# A nanobody against a YlxR domain-containing protein

The starting design is a 117-residue nanobody (VHH) that sits against a YlxR domain-containing protein using all three of its binding loops, CDR1, CDR2 and CDR3.

Target sequence: MTETADARPEKLRERTCIGCRKRDSPSDLLRMTVSGGRVLPDPAHRAPGRGAHLHPVTECLDLAERRKAFPRAFKVPGPLDLTLVRAQVEQ

Starting nanobody: QLQLVESGGGLVQAGGSMRLSCAASGSVSYPPFGWHRQAPGKQRELVAAIRFRRTKYDDSVKGRFTISRDNTKNTVYLQMNSLKVEDTAVYYCARMRSLRSGEALYWGQGTQVTVSS

The two are predicted to dock like this:
């Protein structure tokens, strides 16, 4: 047994994946922030600033990139560097 | 396209143990994977799932089944102990969207597990 999920009943805390646009628990999503034109993974959900959320699978990352969801979600001009987020999702 | 290949199924007596393997053509370390099963005449159900440092089990298998992975072999395992006749099913490995949804994005071909009394 490696890890156990223990989500509190937080009905009003769902977030939308910017890739597939489906809602899910924050514990099942990768939070991300932006700094200096780069999207930063925030797996602990602790970084300050505007956040966006993504299912931690390449399918949702690819959808978000195709839909240009990152500049829209962060309200910054694109394109943004996705290298770190892609590495996180692909590990 | 991610490929998933299950192995390790077969015939086992009630009370026995069996380990299933799911070899993936990509990484198993971060994205969610699950074992689903389908008994004859029933809907496919998620029985165990793993993502990063979290695991989730159906109540009917808690304490008896353990999901794990070997990141160097890109392989997910299901250790099944104290098997019961009602565990008889085809077991499928899936790469899923999330632990909560259990929605499979890719399925393996399945491996039959038969538990005899």
């Amino acid at each position: 047994m490696t890890e156990t999920a223990d989500a509190r009943p937080e009905k009003l805390r769902e977030r939308t994946c910017i890739g597939c646009r489906k809602r899910d628990s924050p514990s099942d999503l990768l939070r991300m922030t932006v700094s200096g034109g780069r999207v930063l993974p925030d797996p602990a959900h602790r970084a300050p600033g505007r956040g966006a959320h993504l299912h931690p699978v390449t399918e949702c990352l690819d959808l978000a990139e195709r839909r240009k969801a990152f500049p829209r979600a962060f309200k910054v001009p694109g394109p943004l560097d996705l290298t770190l987020v892609r590495a996180q999702v692909e590990q | 396209q991610l490929q998933l290949v299950e192995s390790g199924g077969g015939l086992v007596q009630a009370g026995g143990s069996m380990r299933l393997s799911c070899a993936a053509s990509g990484s198993v370390s971060y994205p969610p994977f699950g074992w689903h099963r389908q008994a004859p005449g029933k809907q496919r159900e998620l029985v165990a799932a793993i993502r990063f440092r979290r695991t989730k089990y159906d109540d009917s298998v808690k304490g008896r089944f353990t999901i794990s992975r070997d990141n160097t072999k890109n392989t997910v395992y299901l250790q099944m102990n104290s098997l019961k006749v009602e565990d008889t099913a085809v077991y499928y490995c899936a790469r899923m969207r999330s632990l909560r949804s259990g929605e499979a994005l890719y399925w393996g071909q399945g491996t039959q597990v038969t538990v005899s009394s």

Residues are numbered sequentially along each chain, not by an antibody scheme. The structures, and whether a substitution strengthens, weakens or maintains binding, are computed rather than measured.

CDR1 lies against the target's C-terminal end, around Q88 to Q91. CDR2 reaches the target's helical S27 and D28 with two arginines. CDR3 spreads over a surface that includes target E14, C20, K22, D24, H55, V57 and E59. Each variant is built on and compared with the reference, meaning the best design so far.

## Contacts across the three loops

R97K changes a CDR3 arginine that rests against target C20 and H55, close to the like charge of target K22. The result is a large predicted loss. The variant cannot be placed on the target with confidence, so its contacts are unknown. Since lysine keeps the charge, the broad, flat end of arginine may be what matters.

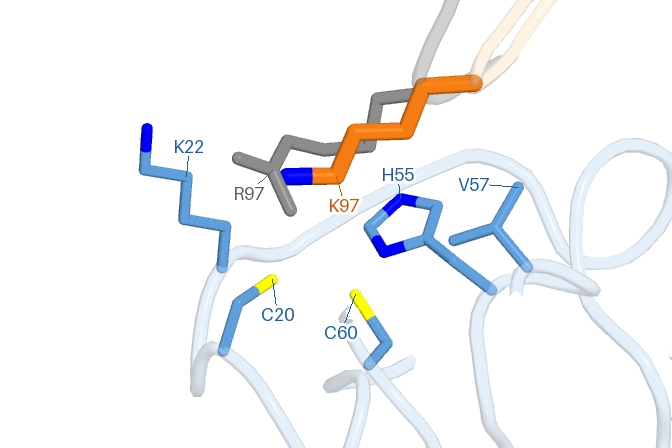
R97K beside target C20, K22 and H55, with the old side chain in gray, the new one in orange and target residues in blue. Here and below, any dashes link polar atoms that lie close in one sampled model; some don't hold up in repeat predictions, and the text doesn't count them.

In CDR2, R54Q replaces an arginine that hydrogen-bonds to the backbone of target S27 and forms a salt bridge with target D28. Predicted binding is greatly reduced, and no reliable pose emerges. Glutamine can donate hydrogen bonds but is shorter and uncharged, which suggests a need for reach, charge or both.

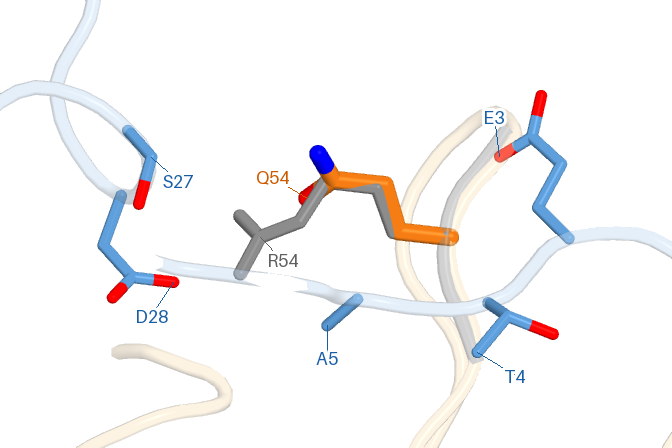
R54Q, laid onto the reference pose, near target S27 and D28.

S27K alters the binder's own S27, a CDR1 residue hydrogen-bonded to the backbone of target Q91. It is predicted to be beneficial, and this variant becomes the reference. The lysine lies along target E90 and Q91, where a long, positive side chain plausibly suits the acidic surroundings, although no salt bridge is seen.

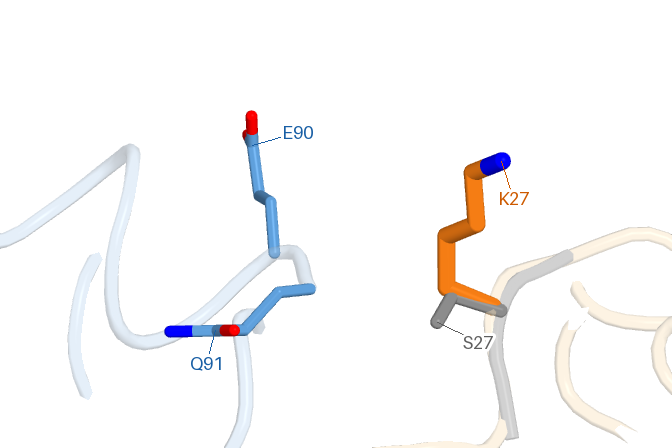
S27K beside target E90 and Q91.

## CDR2 and the helix at target S27 and D28

Binder R51 hydrogen-bonds to the backbone of target S27 and leans on target P56. With R51K, the design is predicted to bind more weakly. Lysine keeps the hydrogen bond but touches target D28 instead of P56, so arginine's contact with the proline ring may be valuable.

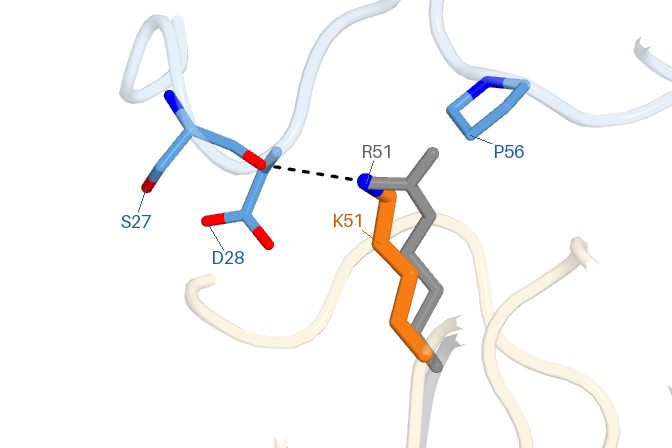
R51K among target S27, D28 and P56.

R54H revisits the arginine that grips target S27 and pairs with target D28. This variant ranks lower. Histidine makes no lasting contact with the target, and like glutamine it probably lacks the length and charge to engage both residues.

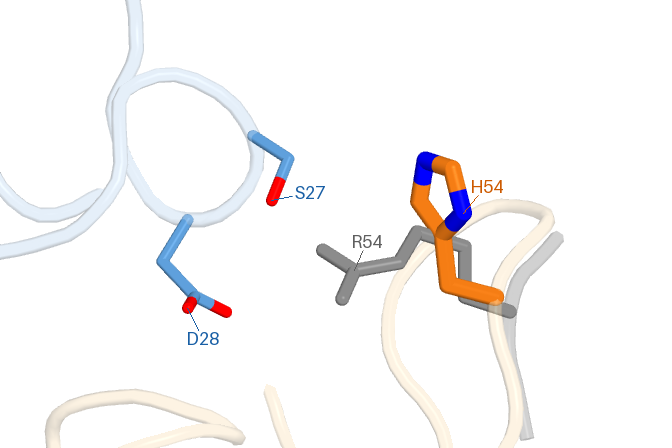
R54H near target S27 and D28.

## CDR3 and CDR2 around the target's charged surface

L99D places an aspartate where a CDR3 leucine only grazes target D28. It is predicted to be strongly deleterious, leaving the binding pose uncertain. Repulsion between the two carboxylates is a likely cause: a position with little contact can still be sensitive to charge.

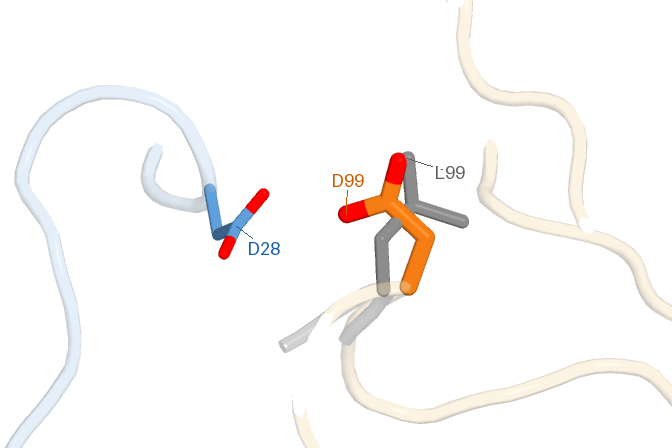
L99D beside target D28.

E103Q turns the binder's salt-bridge partner for target K22 into an amide. Predicted binding is reduced. The glutamine scarcely reaches the lysine, and because the side chain's shape hardly changes, the missing charge is the probable reason.

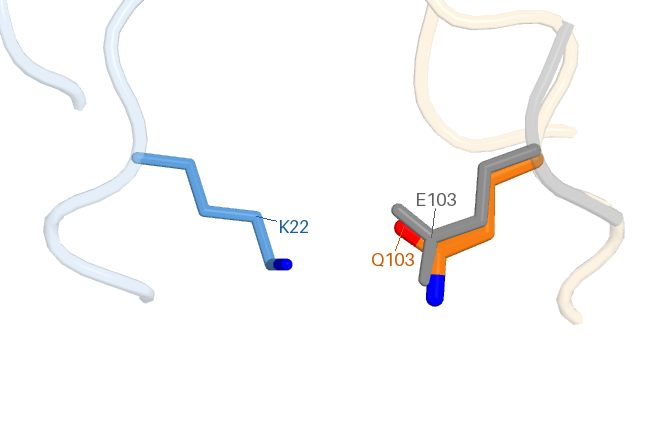
E103Q beside target K22.

R97Y puts an aromatic ring in place of the arginine lying against target C20, K22 and H55. Predicted binding is about unchanged, and the reference stays. Tyrosine contacts target C20, H55 and C60; elsewhere, binder S29 gains a backbone hydrogen bond with target Q91 and binder R100 loses contact with target D24. Taken with R97K, this suggests that a large, flat group matters more here than positive charge.

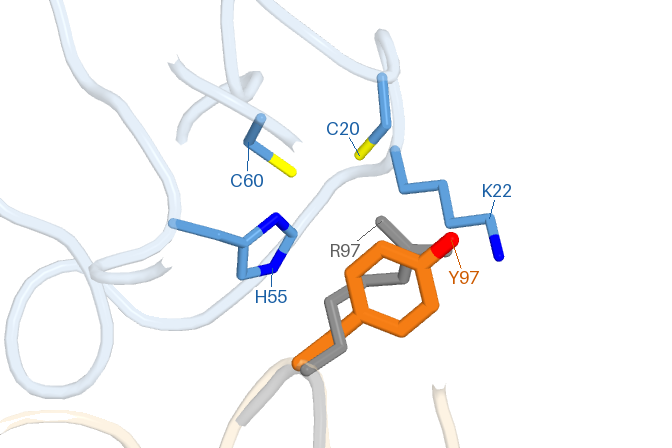
R97Y among target C20, K22, H55 and C60.

In the reference, binder R100 forms salt bridges with target E10 and E14 and touches target D24. R100H is predicted to be neutral and is not kept. Histidine stays against D24, and its backbone hydrogen-bonds to target D28. The lost salt bridges may be worth little, or the new bond may offset them.

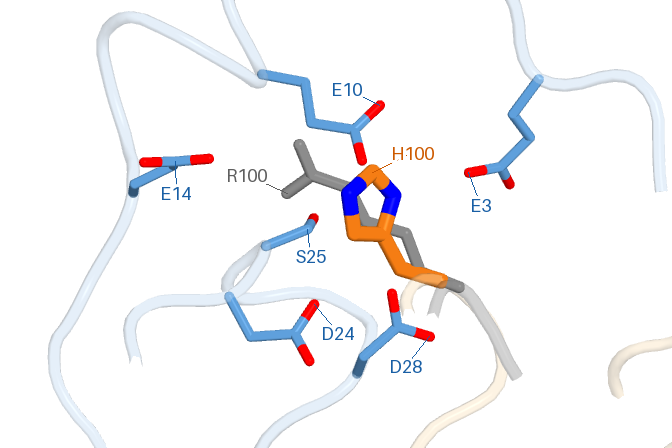
R100H near target E10, E14, D24 and D28.

R53E reverses the charge of a CDR2 residue that has no persistent contact with the target. The variant ranks level with the reference and is set aside. Glutamate finds no partner either, so the position is probably too far from the target for its charge to count.

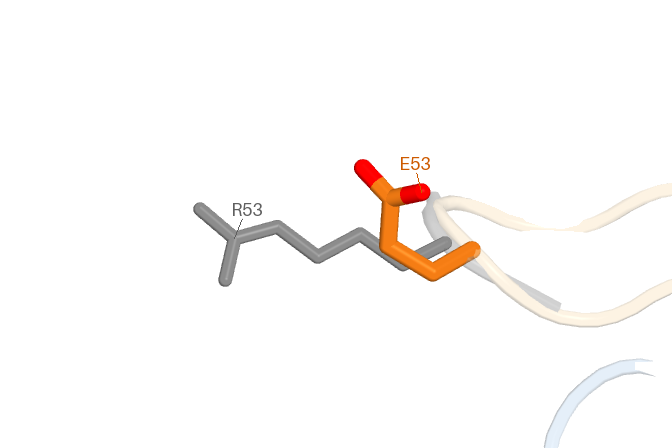
R53E, with no target residue close enough to be drawn.

R100S trades the arginine spanning target E10, E14 and D24 for a small polar residue. Predicted binding is essentially unchanged, and the reference keeps its arginine. Serine hydrogen-bonds to target D28 through both backbone and side chain. With two quite different replacements tolerated, these salt bridges appear dispensable, at least when a bond to D28 takes their place.

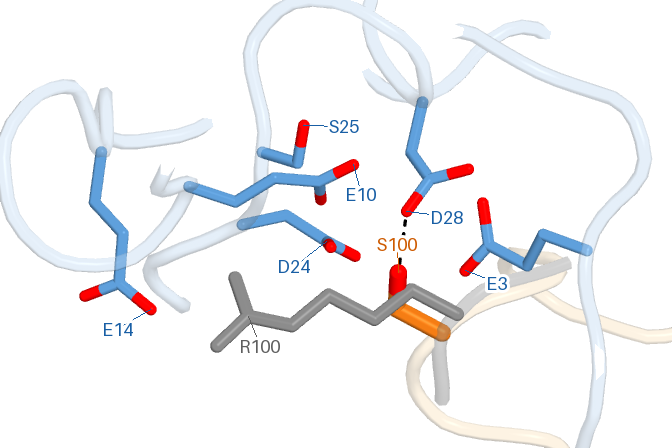
R100S near target E10, E14, D24 and D28.

## Target E59 and the C-terminal end

At the end of CDR3, Y106R replaces a tyrosine that lies against target E59 and hydrogen-bonds to it. This brings a predicted gain and is carried forward with S27K. The arginine only brushes E59 in this model, and binder R54 loses its packing against target S27, so the contacts do not explain the gain. Longer-range attraction to the glutamate may contribute.

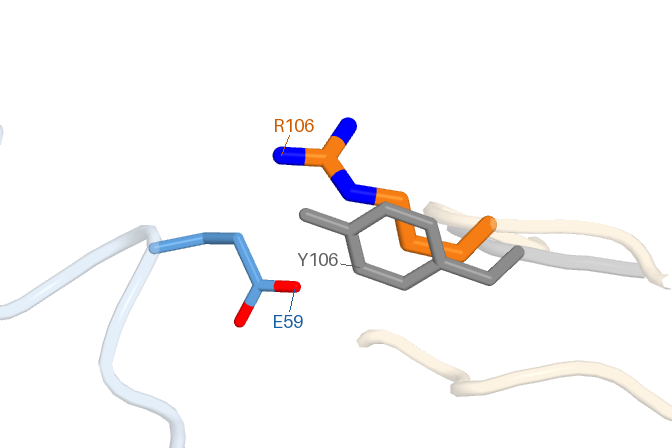
Y106R beside target E59.

V28S swaps a CDR1 valine, in glancing contact with target Q91, for serine. The variant is predicted to bind more weakly. Serine touches Q91 just as lightly, but binder P32 leaves target V57 and binder R51 loses its hydrogen bond to target S27, while binder L105 gains contact with V57. The valine may help shape the loop and so seat the rest of the interface.

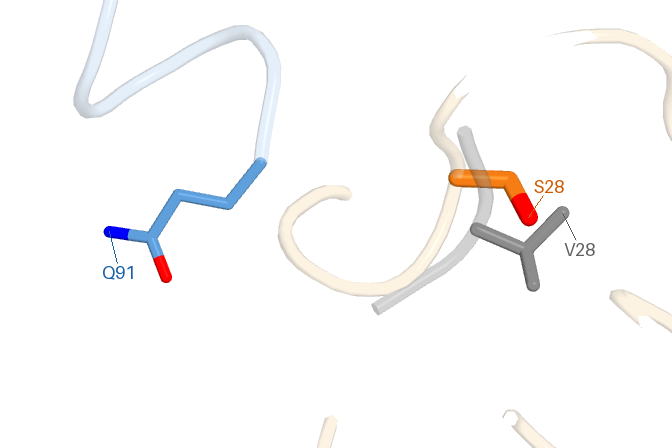
V28S beside target Q91.

Next door, S29R changes a serine that hydrogen-bonds to the backbone of target Q91. Predicted binding is improved, and the substitution joins S27K/Y106R in the reference. The new residue pairs with Q91 backbone to backbone and makes a further hydrogen bond through its side chain, which likely holds the target's terminus more securely.

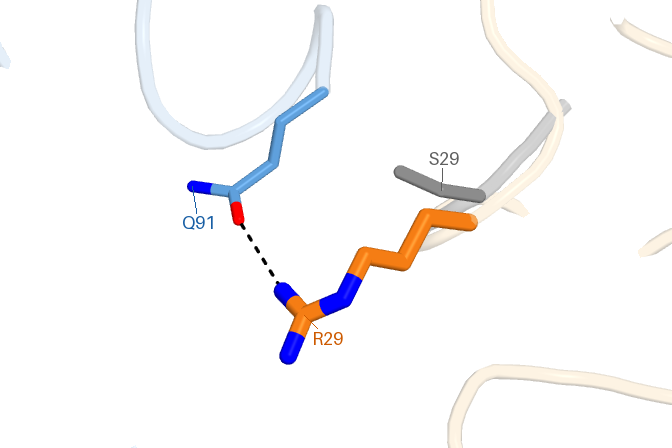
S29R beside target Q91.

L105R introduces an arginine where a CDR3 leucine rests on target E59. The predicted loss is large, and the complex can no longer be modelled confidently. With binder R95 and R106 already near that glutamate, another bulky cation may cause crowding or repulsion, though there are no reliable contacts to confirm this.

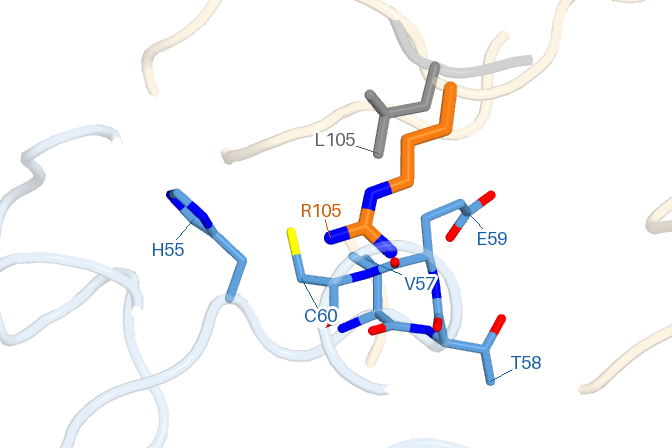
L105R, laid onto the reference pose, near target V57, T58 and E59.

R95S shortens a CDR3 arginine that touches target V57, hydrogen-bonds to target T58 and forms a salt bridge with target E59. It is predicted to be neutral and is not adopted. Serine keeps none of these contacts, but binder L105 now meets V57. That contact, together with binder R106 near E59, may compensate.

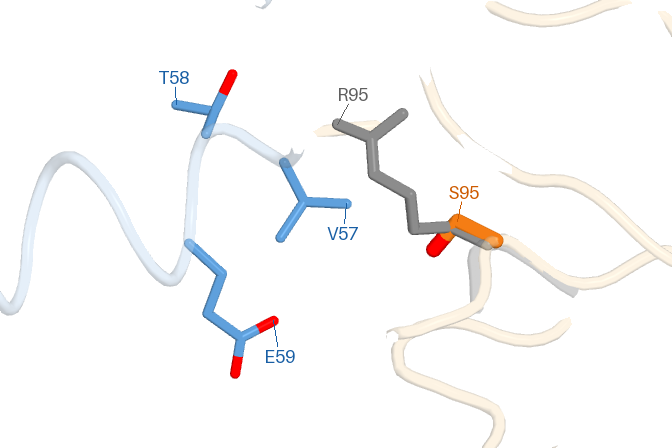
R95S near target V57, T58 and E59.

In CDR1, Y30L replaces a tyrosine that nestles against target P56, Q88 and Q91 and shares a backbone hydrogen bond with Q91. The variant ranks lower. Leucine preserves the contacts with Q88 and Q91, but neither it nor binder R51 now reaches P56. The larger aromatic ring seems to be what covers the proline.

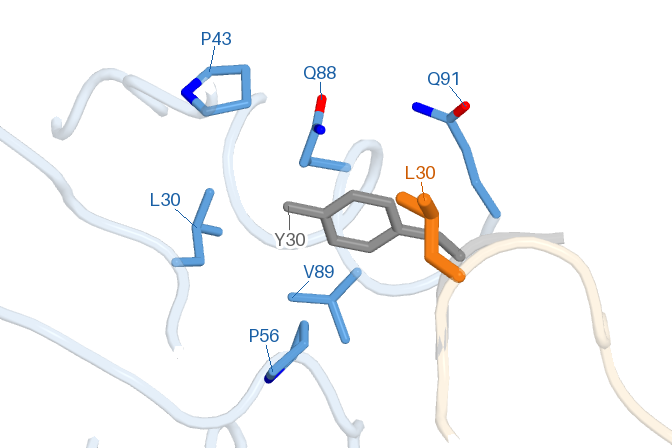
Y30L among target P56, Q88, V89 and Q91.

## The whole interface

The best design is S27K/S29R/Y106R, which ranks far higher than the start. Its interface is predicted with confidence, and in this model binder R106 forms a salt bridge with target E59.

Final nanobody: QLQLVESGGGLVQAGGSMRLSCAASGKVRYPPFGWHRQAPGKQRELVAAIRFRRTKYDDSVKGRFTISRDNTKNTVYLQMNSLKVEDTAVYYCARMRSLRSGEALRWGQGTQVTVSS

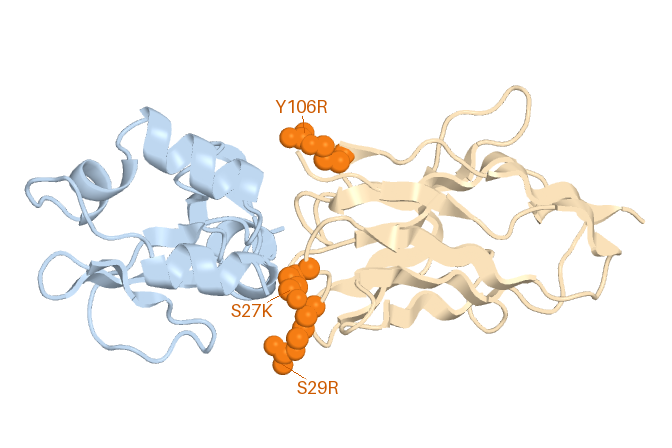
The final complex, with the target in pale blue, the binder in pale orange and the side chains of S27K/S29R/Y106R as orange spheres.

The predictions favor long, basic side chains at binder positions 27 and 29, against the target's C-terminal end, and at 106, near target E59. They favor keeping arginines at 51 and 54 for target S27 and D28, tyrosine at 30 over target P56, and an acidic residue at 103 opposite target K22. Binder position 97 appears to need a large, flat side chain, arginine or tyrosine, against target C20 and H55.

Binder positions 53, 95 and 100 tolerate the substitutions tried, even though the latter two give up salt bridges. By contrast, the hydrophobic V28, L99 and L105 of the binder are best retained despite their modest contacts. Above all, the predictions argue against an acid at 99 beside target D28, an arginine at 105, a shorter neutral residue at 54, and treating lysine as a stand-in for arginine, especially at 97.